The target is a YgiT-type zinc finger protein from Candidatus Bathyarchaeota.

Target sequence: MAPNSASKSKANKAGALLCPNCFIEYVEVTFDCEIDGVVLHDVKALKCPRCQEEVFSPEQQQEIQKRACI

Starting nanobody, numbered sequentially along the chain: QVQLQESGGGLVQAGGSLRLSCAASGSTVSINTRTWYRQAPGKQREWVATMYSGGSTIYASSVEGRFTLSRDNAKNTVYLQMNSLKPEDTAVYYCNLNEGRRLYWGQGTQVTVSS

Computed backbone of the complex, before any changes:
């Protein structure tokens, strides 16, 4: 038994969102986003690989609010 | 140019109900993601609920079971039915629309819940 300090693990995928039209998991993507005329770069979002719908999770929206100071 | 208009706010006693509307005008009529936030005086804007373009909904734990999203695609309007209101729900409620890689905000509607 070895205490594993490789804490980078992505094992905490709790709450993965499914695309309601395709019933498959969204994949994480990064793109530039415009908010009230201001461009934020490298914003994390979710994209359905089948229907191409792009959405933000609640956690991702909180990050956007922090970056836009709103 | 897309514009959002929230409406339906007002003064209500604790235990009461209100229905908020988020109407989009000038949109390309795409079904899009709508999110409600609220902001109480002196606090950060707090996420409340999201309706994704496909119709699925998620809610903050503080409102789950009391608030319900619905929509009328023909009117490009999302509704937030708020039941069993508490004084802690007092805030300006903002609607957010995500269309493509643009986010649009409304001007907000005041909800005041008196004890």
């Amino acid at each position: 038994m070895a205490p594993n300090s490789a804490s980078k693990s992505k094992a905490n995928k709790a709450g993965a969102l499914l695309c309601p039209n395709c019933f498959i998991e969204y994949v994480e993507v990064t793109f530039d986003c415009e908010i009230d005329g201001v461009v934020l770069h490298d914003v994390k979002a979710l994209k359905c690989p089948r229907c191409q719908e792009e959405v933000f999770s609640p956690e991702q929206q909180q990050e956007i609010q922090k970056r836009a100071c709103i | 140019q897309v514009q959002l208009q929230e409406s339906g706010g007002g003064l209500v006693q604790a235990g009461g109900s209100l229905r908020l509307s988020c109407a989009a005008s000038g949109s390309t009529v795409s079904i899009n993601t709508r999110t409600w936030y609220r902001q109480a005086p002196g606090k950060q804007r707090e996420w409340v609920a999201t309706m994704y373009s496909g119709g699925s909904t998620i809610y903050a734990s503080s409102v789950e079971g009391r608030f319900t999203l619905s929509r009328d695609n023909a009117k490009n309007t999302v509704y937030l039915q708020m039941n069993s209101l508490k004084p802690e729900d007092t805030a300006v409620y903002y609607c957010n629309l995500n269309e493509g890689r643009r986010l649009y905000w409304g001007q907000g509607t005041q909800v005041t819940v008196s004890s």

All structures and effects on binding described here were predicted computationally, not measured.

## Round 1: position 103

Mutating Leu103 to Val in the binder's CDR3 was predicted to be neutral, and the starting design remained the running best. Neither version could be placed reliably on the target, so there were no contacts to interpret.

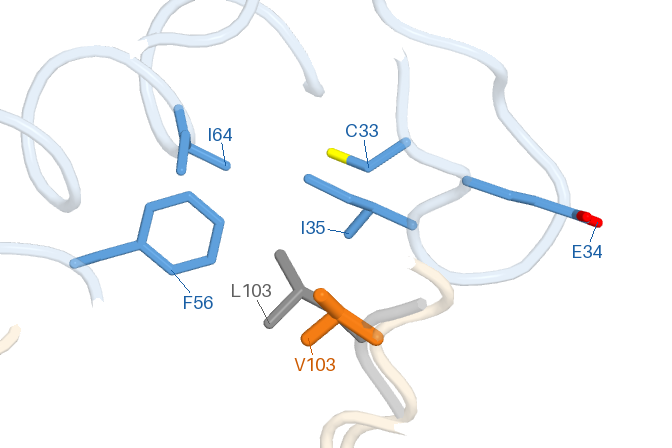
Leu103 to Val, with the old side chain in gray, the new in orange, and target residues including Ile35, Phe56 and Ile64 in blue. In every panel, a dashed line is a polar contact in that particular model; the discussion ignores those that don't recur across predictions.

## Round 2: positions 56 and 101

Ser56 to Trp in CDR2, with Arg101 to Thr in CDR3, ranked lower and was dropped. The pair added aromatic bulk and removed a positive charge, but without a dependable pose the cause stayed unclear.

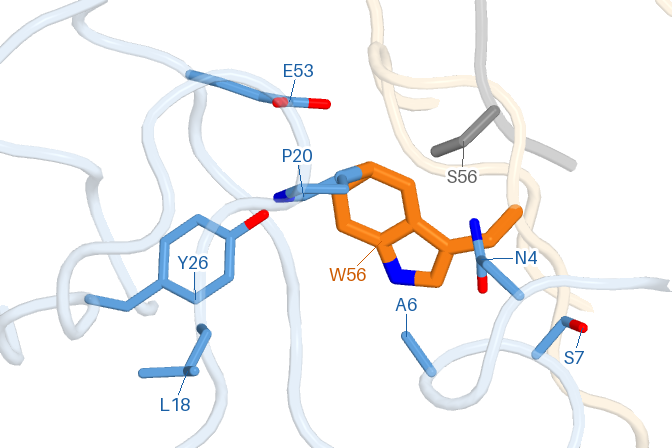
Ser56 to Trp, with target Leu18, Pro20, Tyr26 and Glu53.

## Round 3: positions 98 and 101

The CDR3 pair Asn98 to Gln and Arg101 to Pro was computed to be unfavorable and was not kept. One lengthened an amide side chain and the other restricted the backbone, but no settled complex showed which mattered.

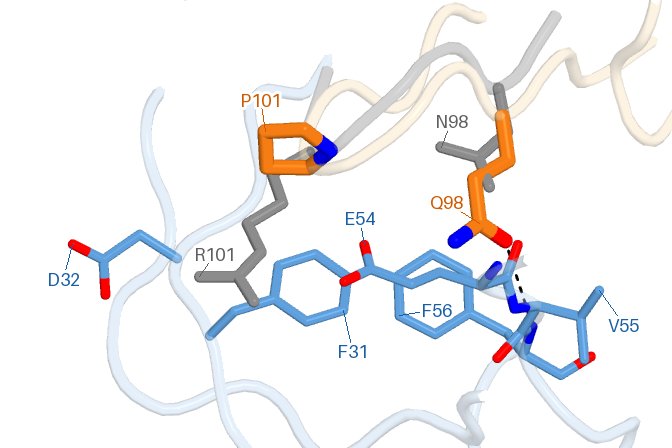
Arg101 to Pro and Asn98 to Gln, with target Phe31, Glu54 and Phe56.

## Round 4: positions 54 and 98

Gly54 to Lys in CDR2 and Asn98 to Val in CDR3 left the ranking about the same. The binder's placement was still uncertain, and the starting design stayed the running best.

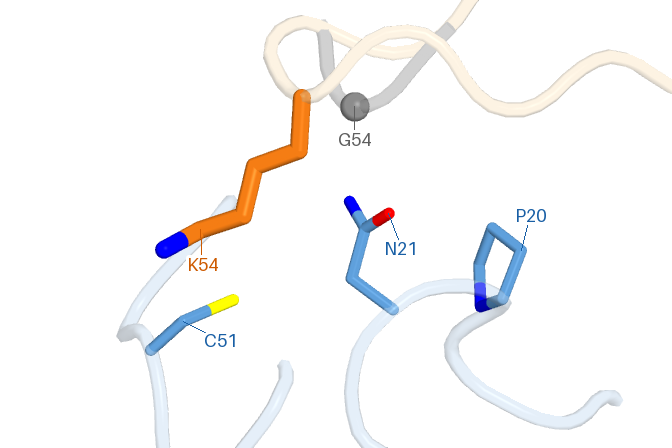
Gly54 to Lys, with target Pro20, Asn21 and Cys51.

## Round 5: position 56

Ser56 to His in CDR2 was predicted to be neutral and was not carried forward. Exchanging a hydroxyl for an imidazole ring left the binding mode unresolved.

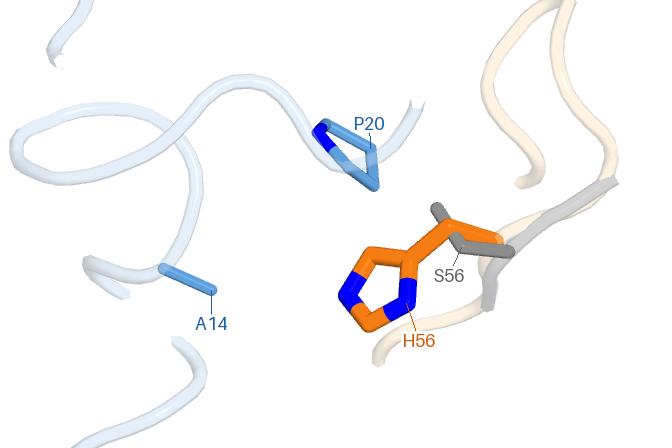
Ser56 to His, with the old binder laid onto the new pose beside target Ala14 and Pro20.

## Round 6: positions 33 and 58

With Thr33 to Ile in CDR1 and Ile58 to Arg in CDR2, the modelled interaction became far stronger, and this variant became the running best. A credible pose now emerged: binder Ile33 rested against Glu53 on a target strand, and binder Arg58 against Pro20 in a target loop.

Both were packing contacts. Isoleucine can cover a glutamate's methylenes, while arginine can lie along a proline ring with its charge in water. That may explain the gain, but neither mutation could be credited alone.

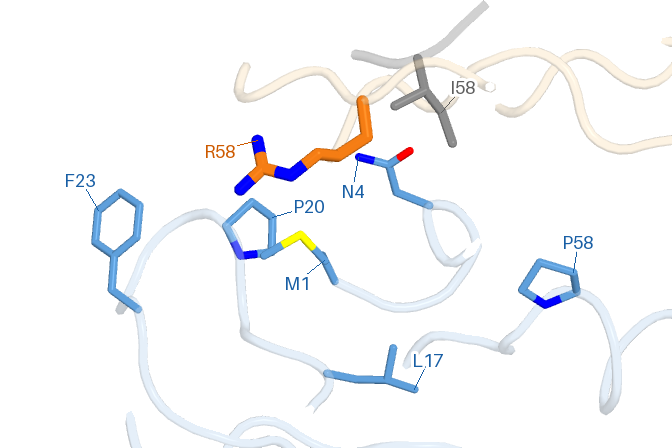
Ile58 to Arg, with target Met1, Leu17, Pro20 and Phe23.

## Round 7: positions 59 and 101

Tyr59 to Lys in CDR2, together with Arg101 to Trp, was predicted to be strongly deleterious and was discarded. Binder Tyr59 had made no consistent contact. Arg101, however, had leaned on target Phe31, formed a salt bridge with Glu54, and hydrogen-bonded backbone to backbone with Glu34.

The variant had no reliable pose. Tryptophan cannot form that salt bridge, which made position 101 the likelier cause, although Lys59 may have contributed.

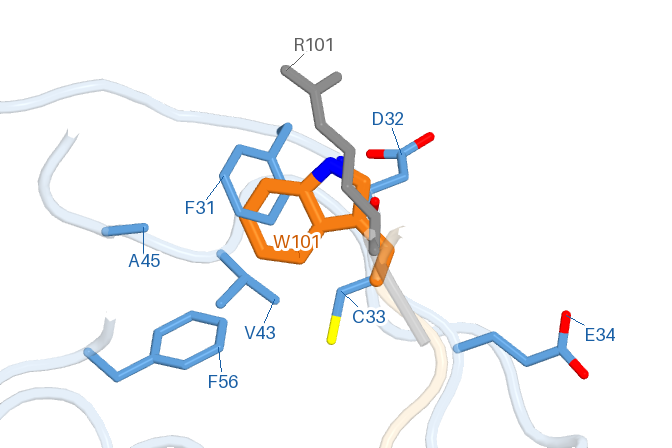
Arg101 to Trp, with the variant laid onto the earlier pose beside target Phe31, Cys33 and Glu34.

## Round 8: positions 58 and 101

Combining Arg58 to Ala with Arg101 to Pro ranked far lower, so both arginines stayed. The defined pose was lost. Alanine was probably too short to reach target Pro20, and proline lacks both the charge to pair with target Glu54 and a backbone NH to donate a hydrogen bond.

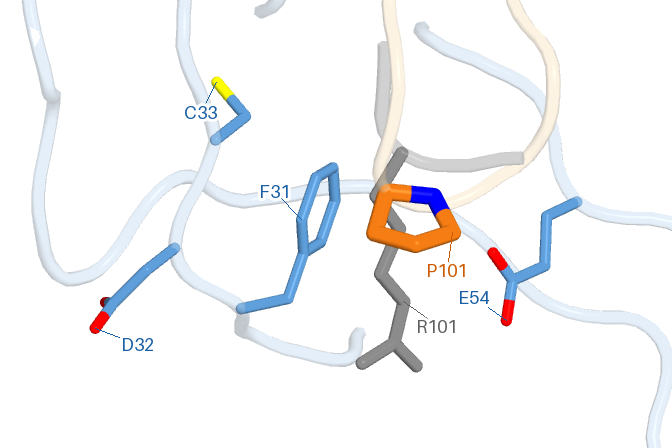
Arg101 to Pro, with target Phe31, Asp32, Cys33 and Glu54.

## Round 9: positions 50 and 103

Thr50 to Trp in CDR2, with Leu103 to Asn, was computed to be highly unfavorable and was rejected. Binder Leu103 had nestled against target Cys33, Ile35, Phe56 and Ile64, while its backbone hydrogen-bonded to those of Glu34 and Asp36. Thr50 had no persistent partner.

The variant could not be docked with confidence. A polar amide would suit that hydrophobic patch poorly, though the bulk of Trp50 could also have interfered.

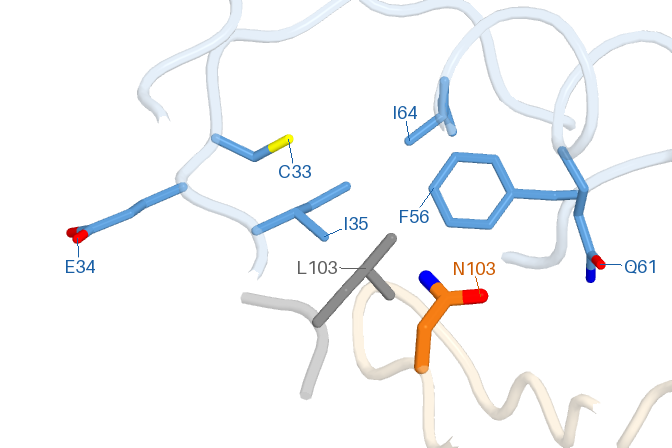
Leu103 to Asn, with target Cys33, Ile35, Phe56 and Ile64.

## Round 10: position 103

Leu103 to Val, now alongside Ile33 and Arg58, weakened the modelled interaction, and leucine was retained. Valine kept the backbone bonds to target Glu34 and Asp36 and the contact with Ile35, but no longer reached Cys33, Phe56 or Ile64. Binder Asn98 also lost its hydrogen bond to the backbone of target Glu54.

The patch apparently needed reach as well as hydrophobicity. The same mutation had been neutral in round 1, perhaps because there was no settled interface to damage.

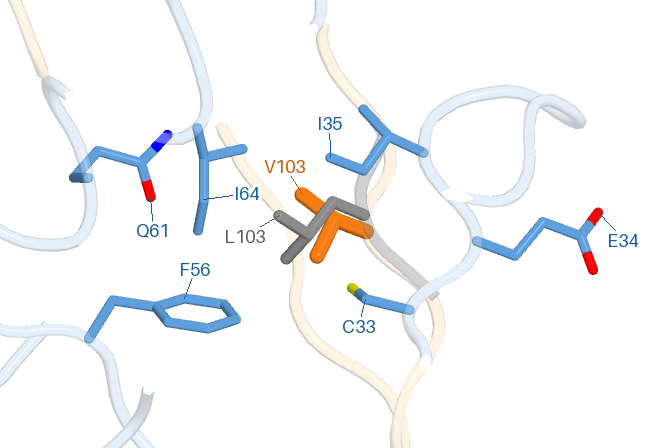
Leu103 to Val, with target Cys33, Glu34, Ile35, Phe56 and Ile64.

## Round 11: positions 52 and 101

Tyr52 to Pro in CDR2, plus Arg101 to His, ranked far below the running best and was set aside. Binder Tyr52 had lain against target Pro20, Glu53 and Val55, and the variant had no trustworthy pose. Proline probably could not span that surface, while the shorter, mostly neutral histidine would be a poor partner for target Glu54.

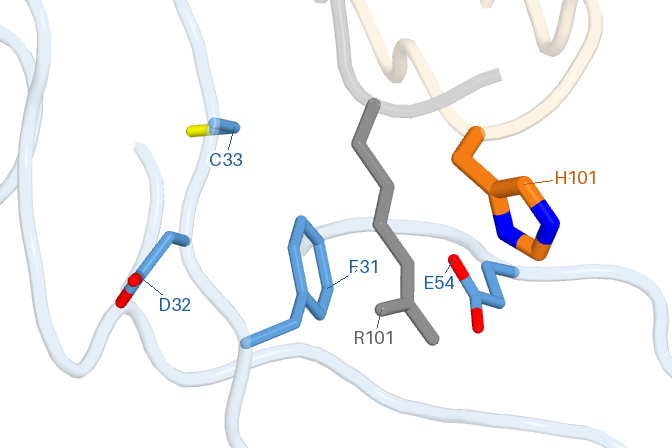
Arg101 to His, with target Phe31, Cys33 and Glu54.

## Round 12: positions 52 and 102

Tyr52 to His, paired with Arg102 to Tyr in CDR3, was predicted to be severely deleterious, and neither was kept. The binder's placement again became uncertain. Histidine offered a smaller, more polar ring to target Pro20 and Val55, and Tyr102 removed a positive side chain that had rested on target Glu34. Either could have been responsible.

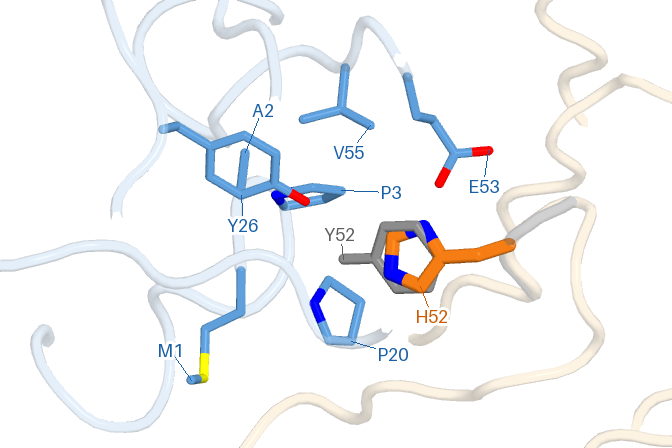
Tyr52 to His, with the variant laid onto the earlier pose beside target Pro20, Glu53 and Val55.

## Round 13: positions 52 and 101

Tyr52 to Val and Arg101 to Lys made the modelled interaction far weaker, leaving the running best unchanged. No clear pose survived, even with a positive charge still at 101. Lysine may have been a poor substitute against target Phe31 and Glu54, or losing the aromatic ring at 52 may have been enough.

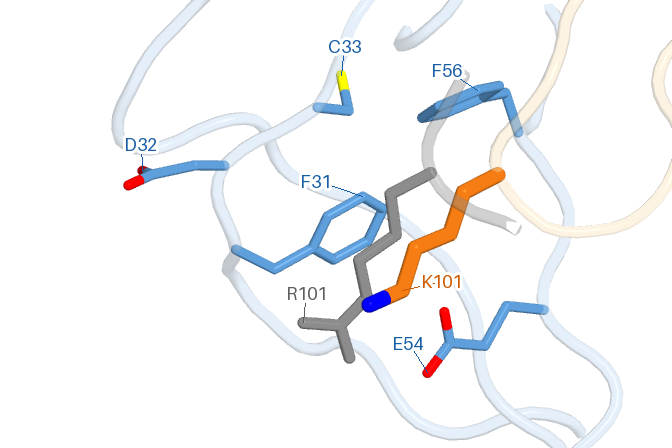
Arg101 to Lys, with target Phe31, Glu54 and Phe56.

## Round 14: position 98

Asn98 to Gln, on its own, was predicted to be beneficial and gave the new running best. Glutamine preserved the hydrogen bond to the backbone of target Glu54 and added packing against Phe56, presumably thanks to its extra methylene.

Nearby, binder Arg102 went from simple packing to a salt bridge with target Glu34. The gain came despite binder Ser53 losing a backbone hydrogen bond to target Glu53, and Leu103 losing contact with target Cys33.

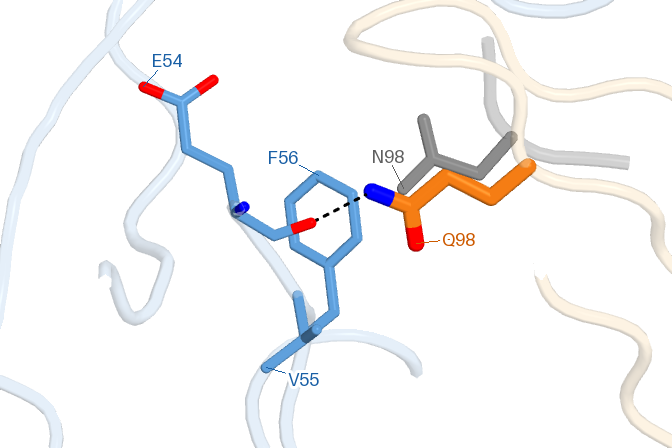
Asn98 to Gln, with target Glu54, Val55 and Phe56.

## Round 15: positions 33 and 58

Reverting Ile33 to Thr and Arg58 to Ile ranked lower and was not adopted. Threonine only grazed target Glu53, where isoleucine had packed. Arg58 had by now merely brushed target Ala2, Leu17 and Leu18, and Ile58 made no lasting contact.

The pose shifted: binder Asn96 hydrogen-bonded to target Gln61, and Arg102 and Leu103 regained packing with target Glu34 and Ile64, respectively, evidently without compensating. Still, this variant had a defined pose, whereas the round 3 variant, differing only by Pro101, did not. That pointed to proline as the earlier liability.

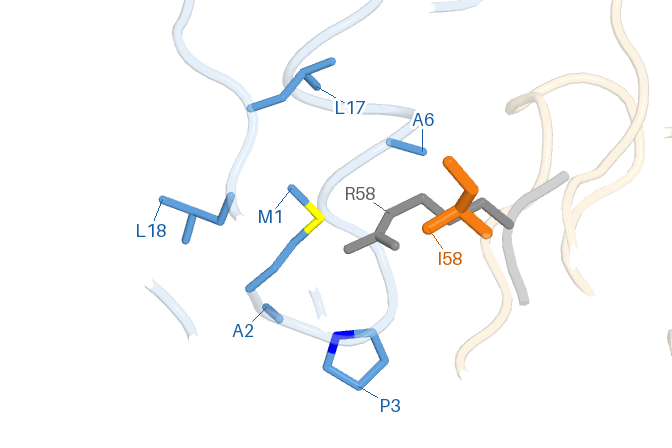
Arg58 to Ile, with target Ala2, Leu17 and Leu18.

## Round 16: position 35

Thr35 to Trp in the binder's CDR1 was computed to be unfavorable and was dropped. Threonine had only skimmed target Met1, whereas tryptophan pressed against Phe56. Binder Asn96 also gained a hydrogen bond to target Gln61, and Leu103 a contact with target Ile64.

However, the binder's framework residues Arg45 and Trp105 lost their packing against target Gln65 and Ile70, respectively. The large ring may have gained local contact at the expense of the framework's fit.

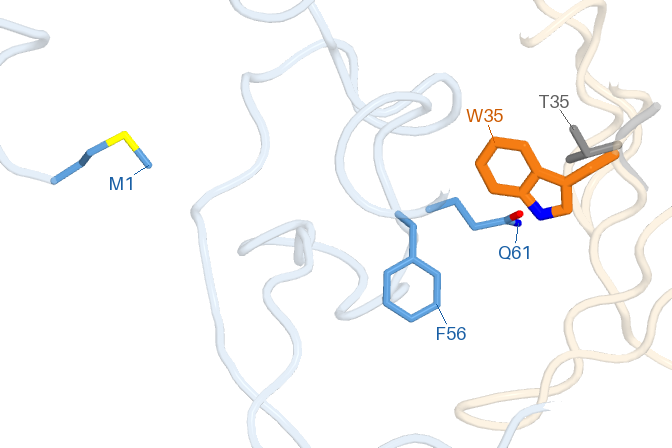
Thr35 to Trp, with target Met1, Phe56 and Gln61.

## The overall best design

The round 14 design, carrying Thr33 to Ile, Ile58 to Arg and Asn98 to Gln, was the best overall. It ranked far higher than the start, with a moderately confident predicted interface.

Final sequence: QVQLQESGGGLVQAGGSLRLSCAASGSTVSINIRTWYRQAPGKQREWVATMYSGGSTRYASSVEGRFTLSRDNAKNTVYLQMNSLKPEDTAVYYCNLQEGRRLYWGQGTQVTVSS

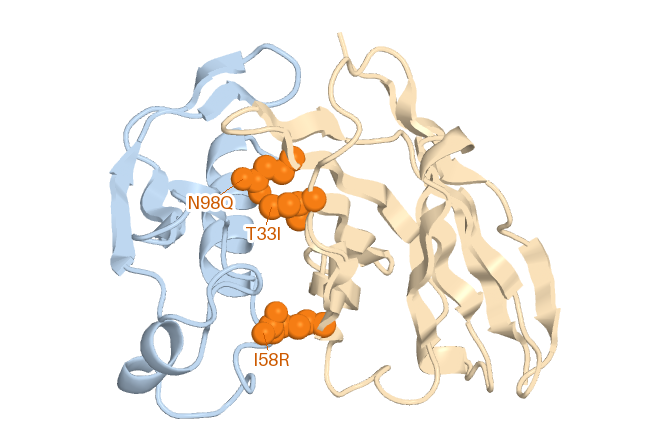
The final complex, with the target pale blue, the binder pale orange, and side chains that differ from the start as orange spheres.

## What this target wants from a binder

The predictions favored a CDR3 whose backbone paired with target Glu34 and Asp36. Along it, they favored Arg101 against target Phe31, Cys33 and Glu54, Arg102 beside Glu34, and Leu103 reaching Ile35 and Phe56. At 98, glutamine was long enough both to bond to the target backbone and to touch Phe56.

Elsewhere, the favored binder had a hydrophobic Ile33 against target Glu53, accompanied by Arg58, and an aromatic Tyr52 over target Met1, Pro20 and Val55. Framework residues Tyr37, Arg45, Trp47 and Trp105, never mutated, met the target's helical stretch from Pro58 to Gln65.

Single mutations argued against shortening Leu103 or placing tryptophan at binder position 35. The predictions also favored leaving Tyr52 and Arg101 alone, since every replacement ranked lower, although each came with a second mutation.